# Fitting a minibinder to a YhbY family protein

The surface we are looking at is an alanine-rich helix and the strand that follows it, with charged side chains around the edges. It belongs to our target, a YhbY family RNA-binding protein from Opitutae, and a 63-residue helical minibinder lies across it. Every structure and binding effect here comes from computation, not from measurement at the bench.

The target: MSSPSLTGAQKTRLRGLGQTMPDIQQVGREGAAPAVVAQLDRELSRCELVKLRFTGGQDRHERAALHAALAAATGSECVGAVGHTALFWRAGAEGSKLLADEAG

The starting binder: SFELVLRVARRLGAPATVEVLENIRRQFENLLEMGVLPPEDLRRAIRESDRAIAAARARVANQ

Predicted structure:
Amino acid sequence: MSSPSLTGAQKTRLRGLGQTMPDIQQVGREGAAPAVVAQLDRELSRCELVKLRFTGGQDRHERAALHAALAAATGSECVGAVGHTALFWRAGAEGSKLLADEAG
Amino acid sequence: SFELVLRVARRLGAPATVEVLENIRRQFENLLEMGVLPPEDLRRAIRESDRAIAAARARVANQ
């Protein structure tokens, strides 16, 4: 059954699209504070794919915890992470525009 | 590890409901596929997520 889970091909496509995107939100020491979550939720409502930059001096374990926390809080998926950036995806209410023409 | 699940839950600042914990578990599986942490750490986090989900379900059943 096709689920909301992304396939490997879909993740690869999203990471490719994200390569040239600027980070539009920075996350500092406040981490996944309510204001940070609310902003990410708003950005995901405008765009299916959003890039964040983590500037709070977090190590890889702390960043992984933040990736999971932010994705869970916004109902999104963390689909890629390069250095101190991470890419978050969430389909719009009428489905994904970025993945709509994907063929196997 | 247990500690990673608690870190995520604390950062959310919201009640760790069954739905939220199940979401966190799925994010750990995604991270495991991405290879961003040692697999043993993420597999442990997944096991701890399952335990947290079971505990959350028990709390709901008792209310």

Each round mutates the best binder so far, which we call the reference. Mutated residues are always the binder's, and the partners they touch are the target's.

## 1. Q27H

Q27, in the binder's second helix, rests on A68 and A71 and hydrogen-bonds to the backbone of S76. The Q27H variant is predicted to associate less readily than the reference. No reliable pose emerges; perhaps a rigid ring cannot match glutamine's flexible reach.

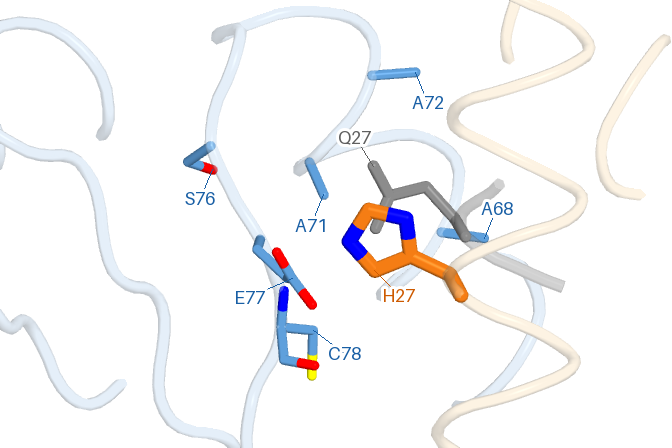
Q27H near the target's A68, A71 and S76, with the old side chain gray, the new one orange and target residues blue. Only one of the repeated predictions is pictured each time, with dashes for its possible hydrogen bonds; a bond that most other predictions lack is treated as absent in the text.

## 2. N23S and N30H

On the same helix, N23 touches A72 and N30 hydrogen-bonds to E77. Predicted binding by the double variant trails that of the reference. Its placement is uncertain, and we cannot separate the two mutations.

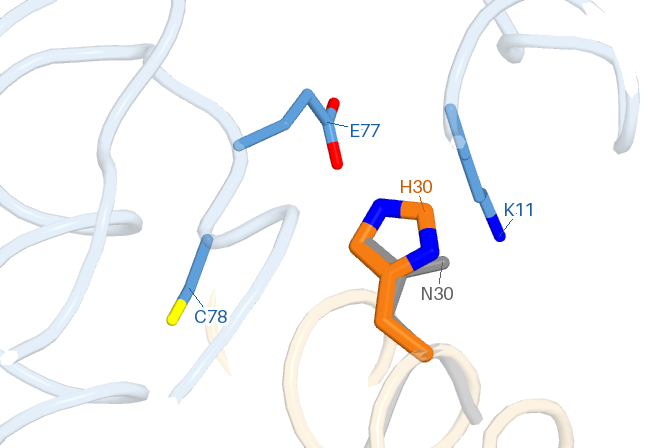
N30H, overlaid on the earlier pose, near the target's K11, E77 and C78.

## 3. V5T

V5, in the first helix, has no stable partner. Set against the reference, V5T is a far stronger binder in the model.

The pose shifts, and T5 settles on A65, A68 and A69. The binder's A9 reaches A69, and its R11 and L12 reach A32, although its Q27 and D41 lose hydrogen bonds. Threonine is about valine's size but carries a hydroxyl, so the benefit probably comes from reseating the helix rather than adding bulk. This becomes the reference.

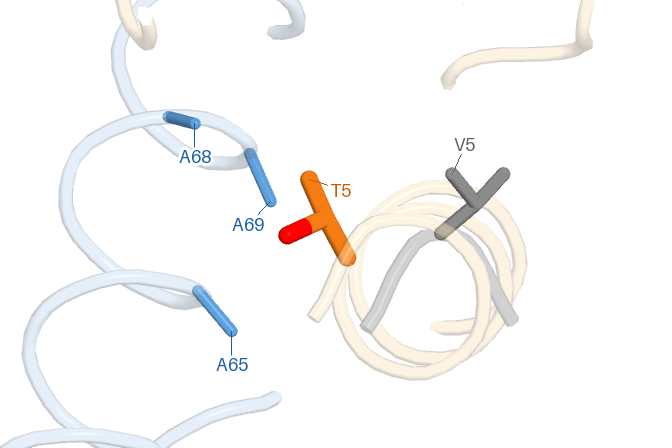
V5T beside the target's A65, A68 and A69.

## 4. A9L and N30D

A9 sits against A69, while N30 now hydrogen-bonds to K11, E77 and the backbone of C78. For this pair, computed binding is much lower. There is no dependable pose. Leucine might crowd the target helix, or aspartate might repel E77.

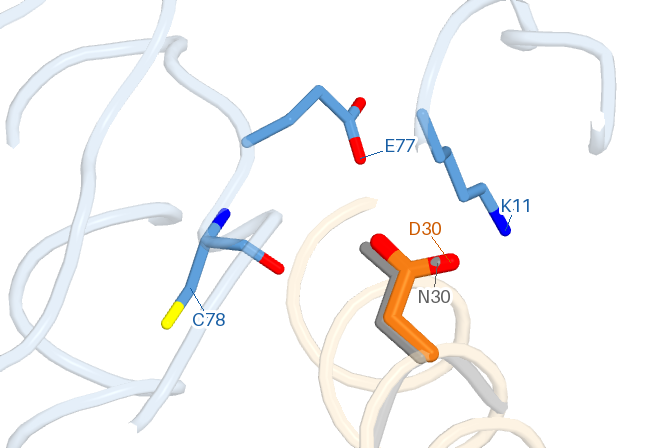
N30D, overlaid on the earlier pose, near the target's K11, E77 and C78.

## 5. N23Q

N23 touches A72 and hydrogen-bonds to the backbones of A72 and S76. We expect the N23Q variant to associate far less readily than the reference. Glutamine still touches A72 but keeps only the S76 bond, while the binder's I24 leaves A72 and its M34 leaves A81. The extra methylene may be too much for a close fit.

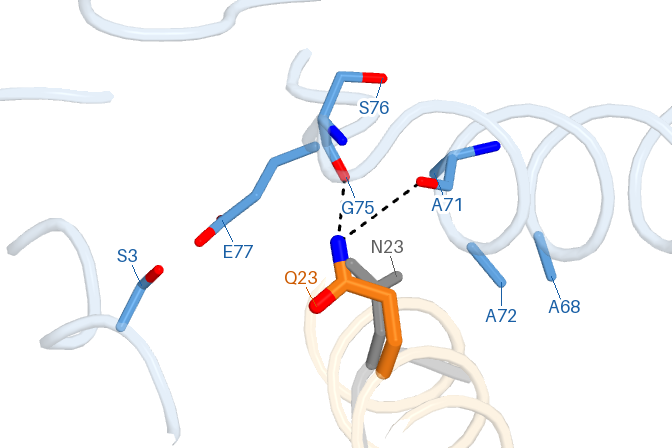
N23Q near the target's A72 and S76.

## 6. F28L and L31V

In the second helix, F28 grazes A68, and L31 lies against A64 and H67. Modelled binding by this variant falls short of the reference's. L28 still grazes A68, and V31 only brushes A64, H67 and A68. Other contacts come and go. Valine may be too short, but either mutation could be responsible.

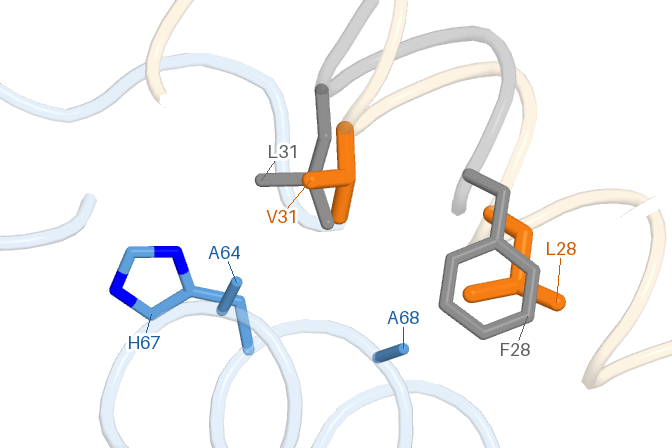
F28L and L31V near the target's A64, H67 and A68.

## 7. L31K

Now L31, with its contacts to A64 and H67, changes alone. Beside the reference, L31K is predicted to be a much weaker binder. No trustworthy pose appears. Putting a charge in place of leucine's nonpolar tip plausibly carries a cost in this setting.

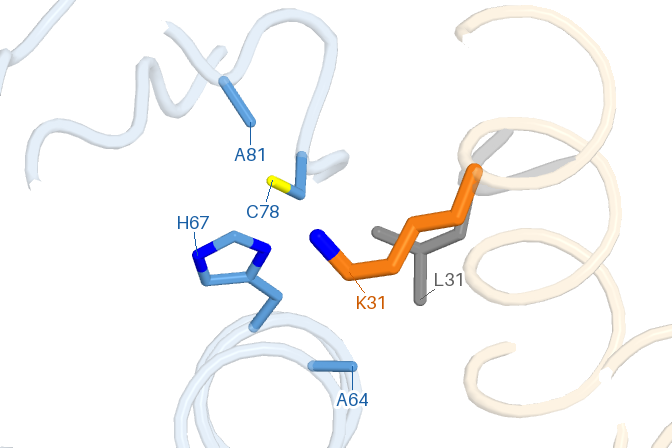
L31K, overlaid on the earlier pose, near the target's A64 and H67.

## 8. A9T

Back on the first helix, A9 meets A69. For A9T, predicted binding is sharply lower, and the pose is unresolved. Both variants that enlarge this residue fare badly, suggesting little spare room between the helices.

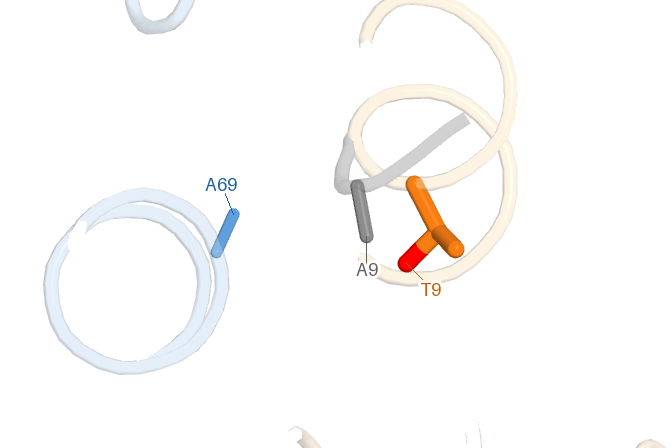
A9T opposite the target's A69.

## 9. I24F

I24, in the second helix, leans on A72. The I24F variant is computed to associate far less readily than the reference. We get no reliable pose, but a row of alanines probably offers no pocket for an aromatic ring.

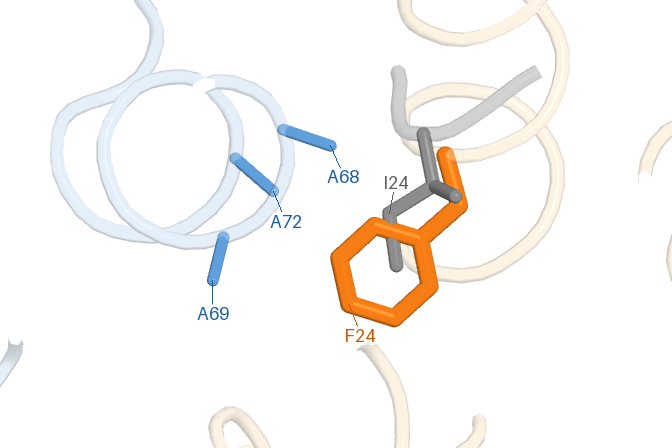
I24F near the target's A68, A69 and A72.

## 10. N23S

This time N23 changes to serine alone, putting its backbone bonds to A72 and S76 at stake. Predicted binding by N23S surpasses that of the reference.

Serine still touches A72, but both bonds disappear, as does the contact from the binder's I24. Taken with N23Q, this suggests that small size matters more here than hydrogen bonding. Round 2 included the same serine, but alongside N30H and without T5. We carry N23S forward.

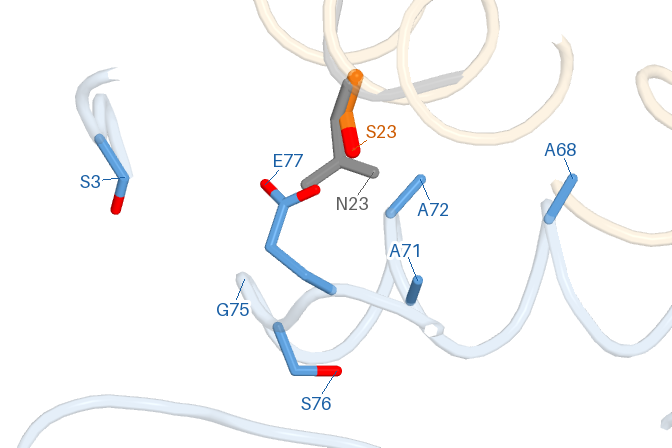
N23S near the target's A72 and S76.

## 11. L31K

With S23 in place, we return to L31, still against A64 and H67. Compared with the reference, L31K is a far weaker binder in the prediction. Lysine keeps both contacts and adds a hydrogen bond to H67, while the binder's R26 packs against E77 and its M34 loses A81. The contacts do not readily explain so large a drop.

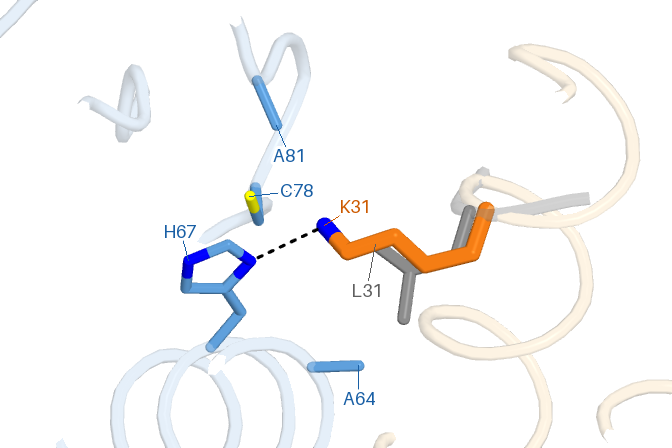
L31K near the target's A64, H67 and A81.

## 12. E33S

E33, late in the second helix, forms a salt bridge with K11. For E33S, modelled binding is much lower. Serine finds no lasting partner, presumably because it has neither the length nor the charge to engage the lysine.

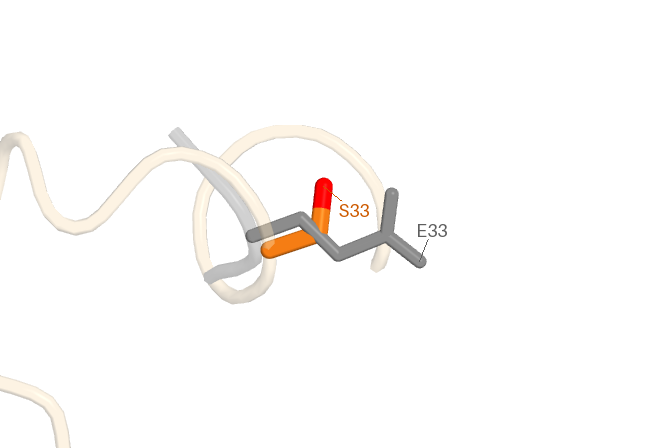
E33S, with the earlier binder overlaid on the new pose and no target residue close enough to draw.

## 13. A14V and L31K

A14, in the loop after the first helix, touches A73, and L31 again rests on A64 and H67. This variant is predicted to associate more readily than the reference.

V14 stays on A73, and K31 makes the same contacts as in round 11. The binder's L12 trades A69 and L70 for P34, its D41 regains the bond to H61, and its M34 loses A81. Since L31K alone fares badly on this same reference, A14V makes the difference, perhaps by filling more space and repositioning L12. We never see valine without the lysine, so K31 may be helpful or merely tolerated. Both mutations enter the reference.

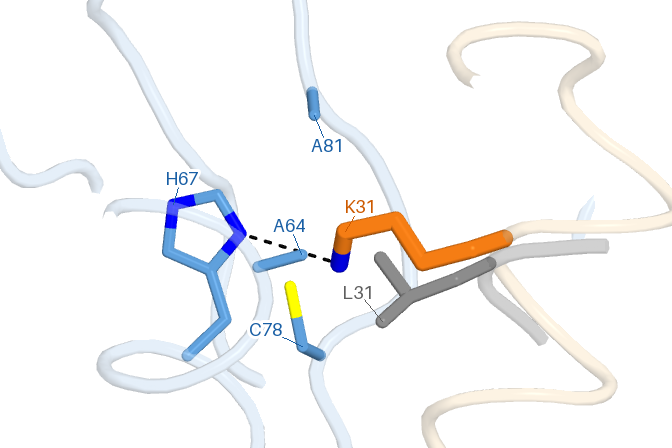
L31K in the double variant, near the target's A64 and H67.

## 14. Q27I

Q27 now touches A68, A71 and E77, and hydrogen-bonds to E77 and the backbone of C78. Computed binding by Q27I lags far behind the reference's. Isoleucine touches all four residues but cannot make those bonds, which likely accounts for the loss. The binder's S23 also leaves A72.

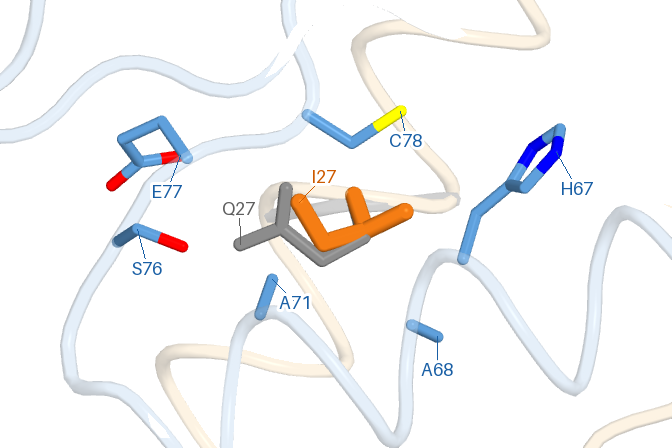
Q27I among the target's A68, A71, E77 and C78.

## 15. Q27Y and P38I

Q27 starts from those same bonds to E77 and C78, and P38, in the loop after the second helix, touches R60. Against the reference, this variant is expected to be a much weaker binder.

Tyrosine reaches A64, H67, A68 and C78, replacing the old bonds with one to H67, and the binder's N30 loses its bond to C78. I38 has no stable partner. Disruption along the strand is a plausible cause, though losing the proline could matter too.

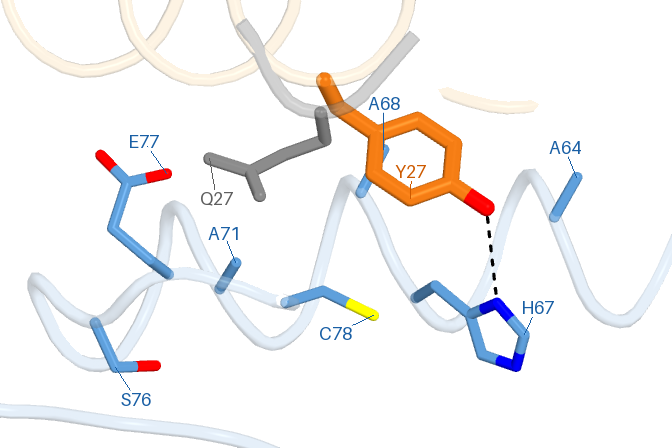
Q27Y near the target's A64, H67, A68 and C78.

## 16. M34H

M34, at the end of the second helix, lies over V79 and G80. For M34H, predicted binding is lower. Histidine leaves the strand and touches R15 instead. A flexible, nonpolar chain probably suits that shallow patch better than a polar ring.

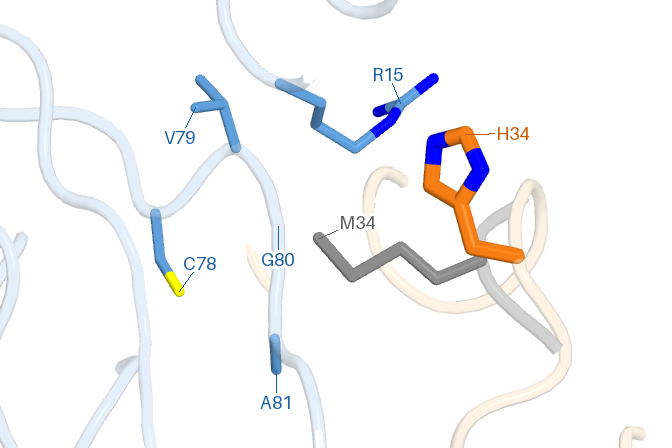
M34H near the target's R15, V79 and G80.

## What this target wants

The best design is the one from round 13, carrying V5T, A14V, N23S and L31K. It has a confidently modelled interface and is predicted to bind far better than the start.

The final binder: SFELTLRVARRLGVPATVEVLESIRRQFENKLEMGVLPPEDLRRAIRESDRAIAAARARVANQ

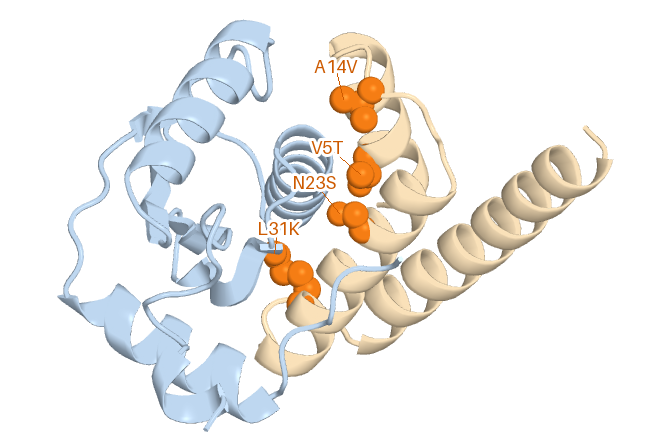
The final complex, with the target pale blue, the binder pale orange and the mutated side chains as orange spheres.

Against the target's alanine-rich helix, the predictions favor compact binder side chains: threonine at 5, alanine at 9, valine at 14 and serine at 23. The binder's L4, V8 and L12 supply further nonpolar contact, though they remain untested.

Toward the target's strand, they favor keeping the binder's amides at 27 and 30 for hydrogen bonds to the C78 backbone, with the evidence clearest for Q27. They also favor glutamate at 33 opposite the target's K11, and methionine at 34 over its V79 and G80.

What they disfavor is added bulk at binder positions 9, 23 and 24, rings at 27 and 34, and lysine at 31 without valine at 14. On this surface, an extra hydrogen bond alone does not guarantee better predicted binding.